# Designing a minibinder against a plant Rieske domain

The target is a Rieske domain-containing protein from flowering plants (Mesangiospermae), or possibly one domain of it.

Target sequence: MQGDPTYLVVENDKTLATYGINAVCTHLGCVVPWNKAENKFLCPCHGSQYNYQGKVVRGPAPLSLALAHADIDEGKVIFVPWAETDFRTGDAPWWS

The starting design is a 76-residue minibinder: QRERERLLALFKRRGKKLGIKNSLIFDAAESPGEPEYEVTVLFKDGRVFEAAFPADTSLEEVLERALDEAEEFLAQ

The predicted pose of the binder on its target:
């Protein structure tokens, strides 16, 4: 959803380099912070966990965090929904 | 479009030299008087560097300063 809190990810290895990760948990909609100690997104509400690309790795969340394309407009990040294949799972995106 | 590609290519190139696995940039503008961008840098060796930047900092400046500060972090 436009306006949701979203992380900009810049990967520096050989994978796809730049995208957004919607921070709204797919369980019940809590905002999911990055947890430094666990190196994961760790939802405070019910303990759902997502890896550094936002792929769900532990429930109760049923789905990975939504992806977005990132663009720059006048020095600010603009996010547009990712409509292509979800590179984390190989599936069609559940959010589009 | 071209600006985004140029800035991100520079960030990726410097990040590769510094051993950065990935970076997370979060717009924290919802907190008045707090830094607008929070940056987390994940190194391939498992170290984590964190920085924050003022609300009026452009993304280009955020990326460049985050790389400068990450480099200083590694030198210590």
């Amino acid at each position: 959803m436009q306006g949701d809190p979203t992380y900009l990810v810049v990967e520096n290895d050989k994978t796809l380099a730049t995208y957004g990760i919607n921070a709204v948990c797919t369980h019940l909609g809590c905002v999911v912070p990055w947890n430094k100690a666990e190196n994961k997104f760790l939802c405070p509400c019910h303990g759902s966990q997502y890896n550094y690309q936002g792929k769900v790795v532990r429930g109760p969340a049923p789905l990975s965090l939504a992806l977005a394309h990132a663009d720059i407009d006048e020095g600010k990040v603009i996010f547009v929904p990712w409509a292509e294949t979800d590179f984390r799972t190989g599936d069609a995106p559940w959010w589009s | 479009q071209r600006e985004r590609e140029r800035l991100l290519a520079l960030f990726k190139r410097r990040g590769k030299k510094l051993g950065i696995k990935n970076s997370l940039i979060f717009d924290a503008a919802e907190s008045p008087g707090e830094p607008e961008y929070e940056v987390t840098v994940l190194f391939k060796d498992g170290r984590v560097f964190e920085a924050a930047f003022p609300a009026d900092t452009s993304l280009e400046e955020v990326l460049e300063r985050a790389l400068d500060e990450a480099e200083e972090f590694l030198a210590q």

The site centres on the target strand running through Leu8 and Val10, which pairs with binder strand 1. The binder's helices reach target Ile72, and its sheet faces target Trp34 and Lys36.

All structures and binding effects here are computed, not measured, and may be mistaken. Each mutant is built from and compared with the incumbent, the best design so far. Changes always refer to binder residues.

## Mutant 1

Tighter or looser binding after K12Y, G15N and Y37D?

Prediction: Much looser. In the incumbent, Lys12 and Gly15 of helix 1 lie beside target Asn12, while strand 2's Tyr37 grazes target Gly75 and Lys76. The larger helix side chains may crowd Asn12, but the mutant has no reliable modelled placement to confirm this.

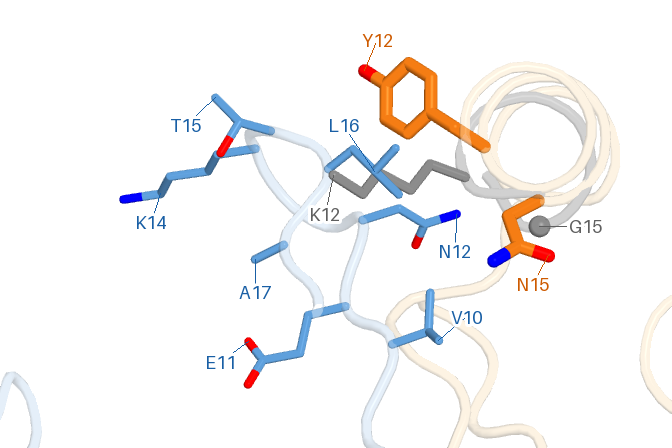
K12Y and G15N near target Glu11, Asn12 and Leu16, with old side chains gray, new ones orange and target residues blue. Each close-up shows one of several predicted models, with close polar atoms joined by dashes; the discussion ignores those that don't recur across predictions.

## Mutant 2

Do L7F, G15K and E36G make a stronger binder than the incumbent, or a weaker one?

Prediction: A far weaker one, with no dependable bound arrangement. Helix 1 gains bulk facing target Ile72 and Asn12, and strand 2 loses the carboxylate that pairs with target Lys76. Any of these could contribute.

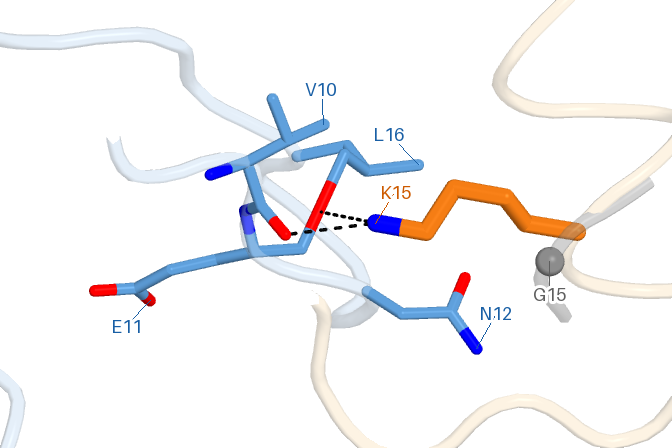
G15K beside target Glu11, Asn12 and Leu16.

## Mutant 3

Are L7E, E50A and A55V harmful or helpful to the complex?

Prediction: Very harmful. Leu7 rests against target Ile72, whereas glutamate hardly reaches it, probably sacrificing a useful hydrophobic contact. Nearby, binder Arg4 loses its hydrogen bond to target Ala70. Ala50 in strand 3 does meet target Lys36, while loop position 55 stays out of contact.

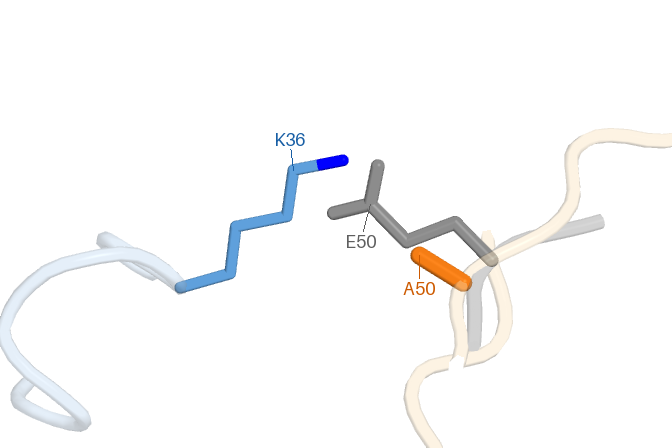
E50A next to target Lys36.

## Mutant 4

Is binding tighter or looser with K16M, N22D and E50D?

Prediction: Far looser, and the docking becomes uncertain. In the incumbent, Lys16 and Glu50 only skim target Asn12 and Lys36, but strand 1's Asn22 lies against target Glu11 and Tyr52. Aspartate there might repel Glu11, though that change is not tested alone.

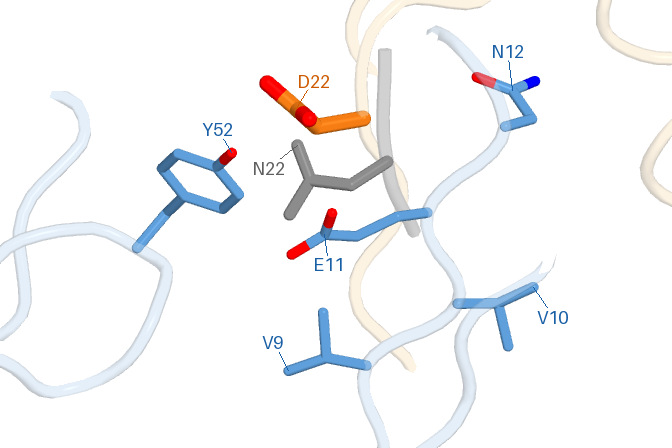
N22D near target Glu11 and Tyr52.

## Mutant 5

Which better describes the L7A, K12E, A55R mutant: a stronger binder or a weaker one?

Prediction: A much weaker one. Ala7 is too short to stay on target Ile72, and position 12 loses its backbone hydrogen bond to target Asn12. Binder Leu8 also leaves target Thr18, and Arg55 finds no steady partner. A loosened helix 1 is a plausible explanation.

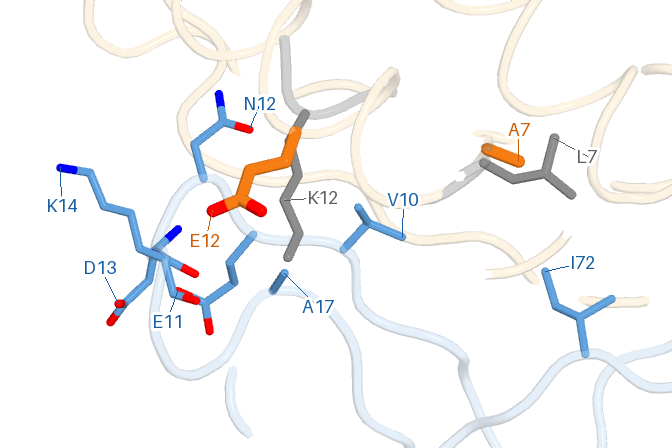
K12E and L7A with target Glu11, Asn12 and Ile72.

## Mutant 6

Do L8I, K12R and E50R harm the complex or help it?

Prediction: They harm it greatly. Ile8 keeps target Thr18 and adds Ala17, but Arg12, although still positive, loses the backbone hydrogen bond to target Asn12. Arg50 brings a like charge close to target Lys36, which probably costs something too, and binder Leu42 parts from target Trp34.

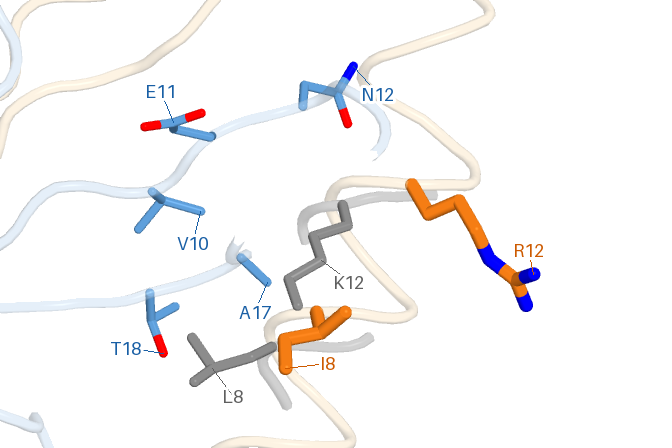
K12R and L8I near target Asn12, Ala17 and Thr18.

## Mutant 7

Tighter or looser after I20T, F26T and E50P?

Prediction: Much looser, with no trustworthy model of the complex. Threonines replace larger hydrophobic residues: loop Ile20 against target Asn12, and strand 1's Phe26 across target Pro5, Thr6 and Tyr7. Proline, lacking an amide hydrogen, may also disrupt strand 3.

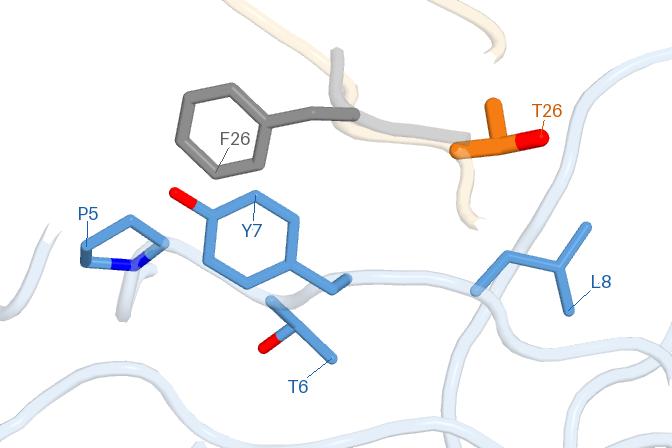
F26T beside target Pro5, Thr6 and Tyr7.

## Mutant 8

Is the I25Y, E36K, Y37E mutant stronger or weaker than the incumbent?

Prediction: Far weaker. Ile25 contacts target Leu8 and pairs with its backbone, where tyrosine may be too large. E36K turns the salt bridge partner of target Lys76 into a like charge, and Y37E puts an acid next door. The mutant's position on the target is too uncertain to separate these effects.

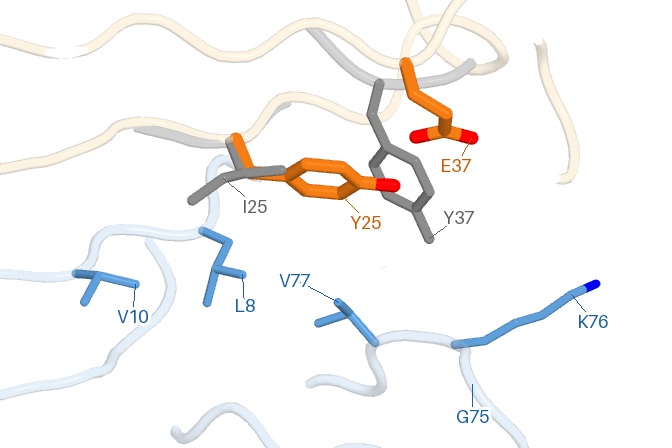
I25Y and Y37E with target Leu8, Gly75 and Lys76.

## Mutant 9

Harmful or helpful: L24E, F26N and D27E?

Prediction: Severely harmful, leaving no convincing bound structure. Strand 1's Leu24 sits among target Val9, Trp34 and Phe41, a nonpolar patch where a charge should be costly. Asn26 gives up the ring covering target Pro5 and Tyr7, while Asp27 has no steady contact to lose.

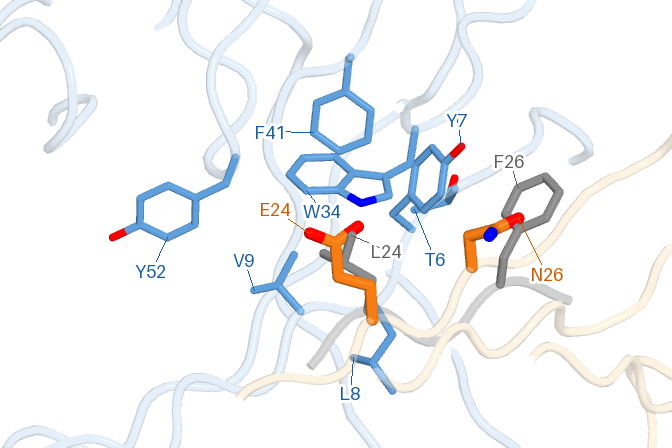
L24E and F26N with target Tyr7, Val9, Trp34 and Phe41.

## Mutant 10

Should we expect tighter or looser binding after L24F, D27I and A28P?

Prediction: Much tighter, so this mutant becomes the incumbent. Phe24 keeps leucine's partners and reaches target Tyr52, plausibly filling the aromatic patch better. Unlike aspartate, Ile27 extends the backbone pairing to target Thr6 and settles against target Val77 and Phe79. Isoleucine suits both a strand and these nonpolar neighbours.

Pro28, in the following loop, only brushes target Pro5. Elsewhere, binder Lys44 gains a salt bridge with target Asp13, and binder Leu8 shifts from target Thr18 to Ile72. The three changes arrive together, so none can claim the credit alone.

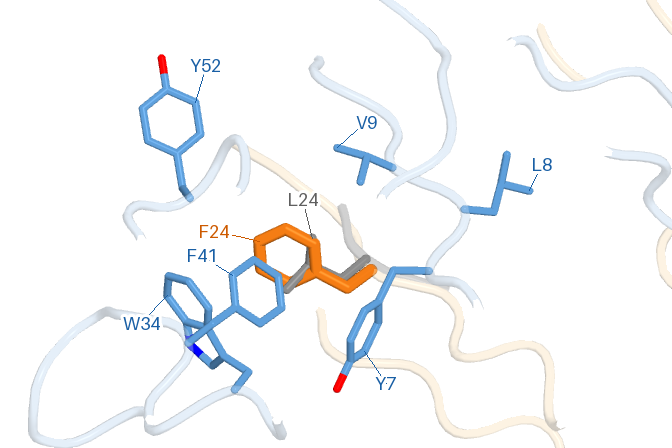
L24F among target Val9, Trp34, Phe41 and Tyr52.

## Mutant 11

Do L8Y, F24Y and L42Y give a stronger binder or a weaker one?

Prediction: A far weaker one, despite new hydrogen bonds. Tyr8 bonds to the backbone of target Ala70, Tyr24 to that of target Tyr52, and strand 2's Tyr42 to target Trp34. However, position 8 leaves target Ile72, and binder Val48 leaves target Lys36. Perhaps the bonds fail to repay the cost of accommodating bulk and burying hydroxyls.

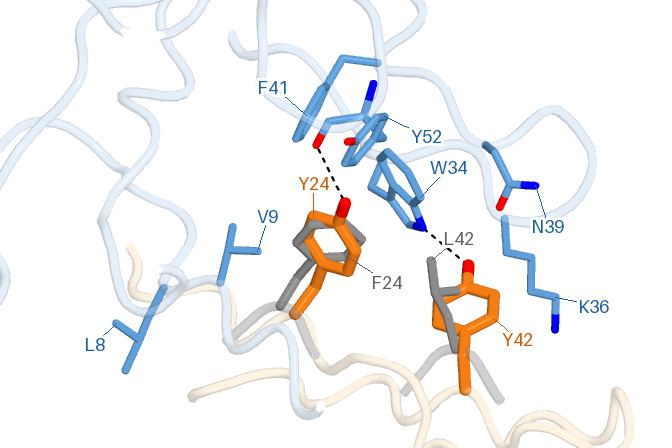
F24Y and L42Y near target Trp34, Lys36, Phe41 and Tyr52.

## Mutant 12

Are F11Y, S31Y and L59I harmful or helpful?

Prediction: Helpful, and all three are carried into the new incumbent. Ile59 in helix 2 keeps leucine's contacts with target Ile72 and Val77 and its backbone bond to Gly75, and now also presses against Gly75 and Lys76. Its branching may fit better here, although no mutant isolates it.

Tyr11 meets target Val10 as phenylalanine does, and loop Tyr31 makes no lasting contact. In helix 1, Leu7 engages target Ile72 while Leu8 returns to target Thr18.

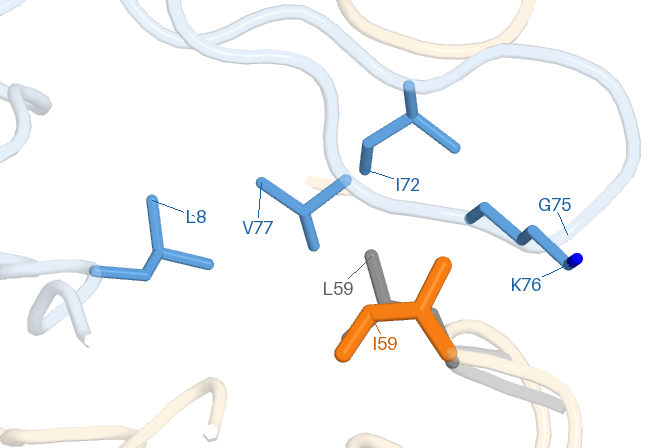
L59I against target Ile72, Gly75, Lys76 and Val77.

## Mutant 13

Tighter or looser with I20V, S23M and E34M?

Prediction: Looser. Val20 touches target Asn12 more than isoleucine does, and loop position 34 remains uninvolved. Met23 keeps serine's backbone pairing with target Val10 and adds side-chain contact. Yet binder Tyr11 loses Val10 and binder Leu7 loses target Ile72, so methionine may be competing with helix 1 for space.

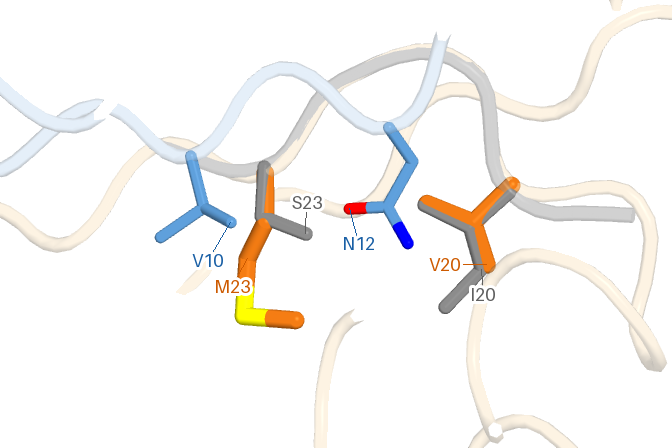
S23M and I20V beside target Val10 and Asn12.

## Mutant 14

Stronger or weaker than the incumbent with K12E, I20V and S23M?

Prediction: Weaker. The incumbent's Lys12 lies along target Val10, Asn12 and Leu16, donating hydrogen bonds to Thr18 and the Leu16 backbone. Glutamate cannot donate these, though its backbone bond to Asn12 survives. Val20 only grazes Asn12, and Met23 keeps its strand pairing. Both also occur in the previous mutant, so K12E need not be solely responsible.

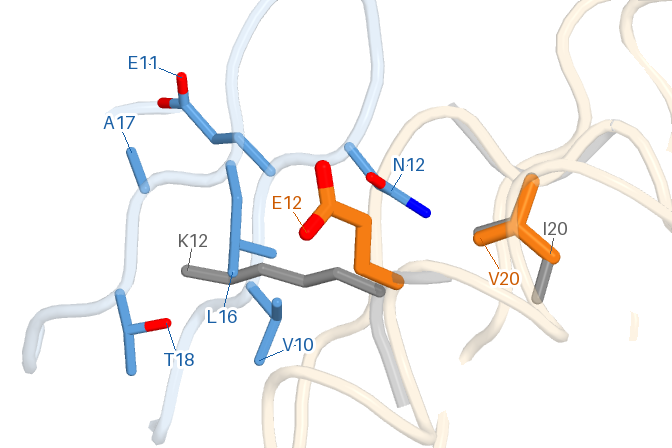
K12E and I20V near target Asn12, Leu16 and Thr18.

## Mutant 15

Do R4L, F26M and V48T harm or help the complex?

Prediction: Neither; they are roughly neutral, and the incumbent stays. Leu4 keeps arginine's contacts with target Asp71 and Ile72 and adds Ala70. Met26, still sizeable and nonpolar, retains target Pro5 and Tyr7 while trading Val31 for Thr6 and Ala23. Thr48, shaped like valine, still meets target Lys36. Gains may offset losses, including binder Lys12's bond to target Thr18.

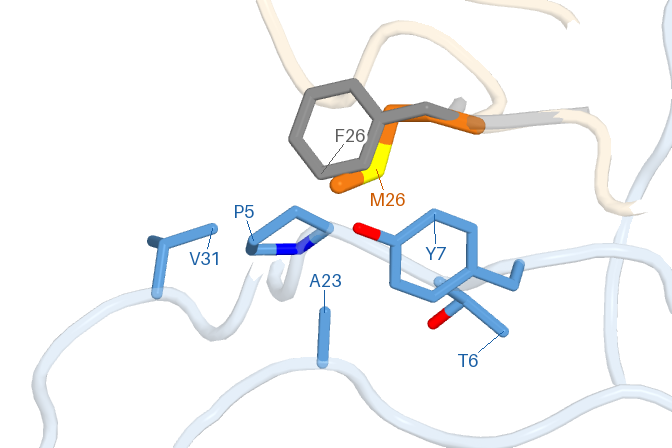
F26M with target Pro5, Tyr7, Ala23 and Val31.

## Mutant 16

Tighter or looser binding after R4N, I25L and I59F?

Prediction: Looser. Asn4 adds hydrogen bonds to target Asp71 and the Ile72 backbone, and Leu25 preserves the contacts with target Leu8. Phe59 reaches that leucine too, but loses the close fit against target Gly75 and Lys76, while binder Leu7 leaves Ile72. The ring may be too bulky for this corner.

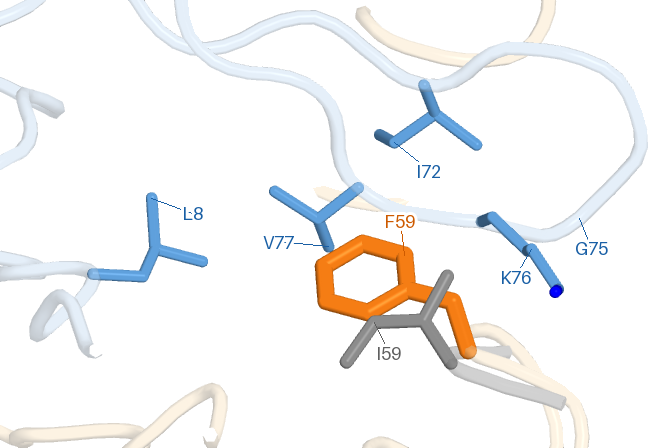
I59F near target Leu8, Ile72, Gly75 and Lys76.

## What this target wants

The best design is mutant 12, carrying F11Y, L24F, D27I, A28P, S31Y and L59I. It has a confidently modelled interface and is predicted to bind far better than the start.

Final sequence: QRERERLLALYKRRGKKLGIKNSFIFIPAEYPGEPEYEVTVLFKDGRVFEAAFPADTSIEEVLERALDEAEEFLAQ

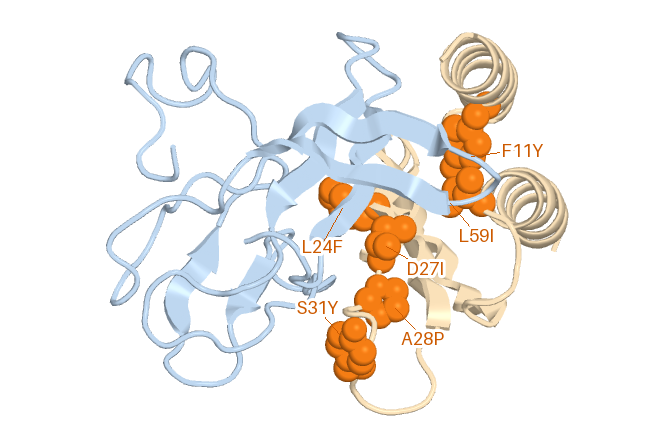
The final complex, with the target pale blue, the binder pale orange and side chains that differ from the start as orange spheres.

Because every mutant combines changes, lessons about single positions are inferences. The predictions favor a binder strand paired with target Thr6 through Asn12 and bearing hydrophobic side chains: phenylalanine at 24 by target Trp34, Phe41 and Tyr52, isoleucine at 25 on Leu8, phenylalanine or perhaps methionine at 26 over Pro5 and Tyr7, and isoleucine at 27 against Val77 and Phe79.

Around that strand, they favor Leu7 and Ile59 against target Ile72, an aromatic residue at 11 on target Val10, and Lys12 bonding to target Leu16 and Thr18. Binder Lys44 and Glu50 complement target Asp13 and Lys36.

They argue against charged or small polar residues on the strand's hydrophobic positions, like charges facing target lysines, extra bulk at 23 or 59, and hydrogen bonds gained at the expense of nonpolar fit.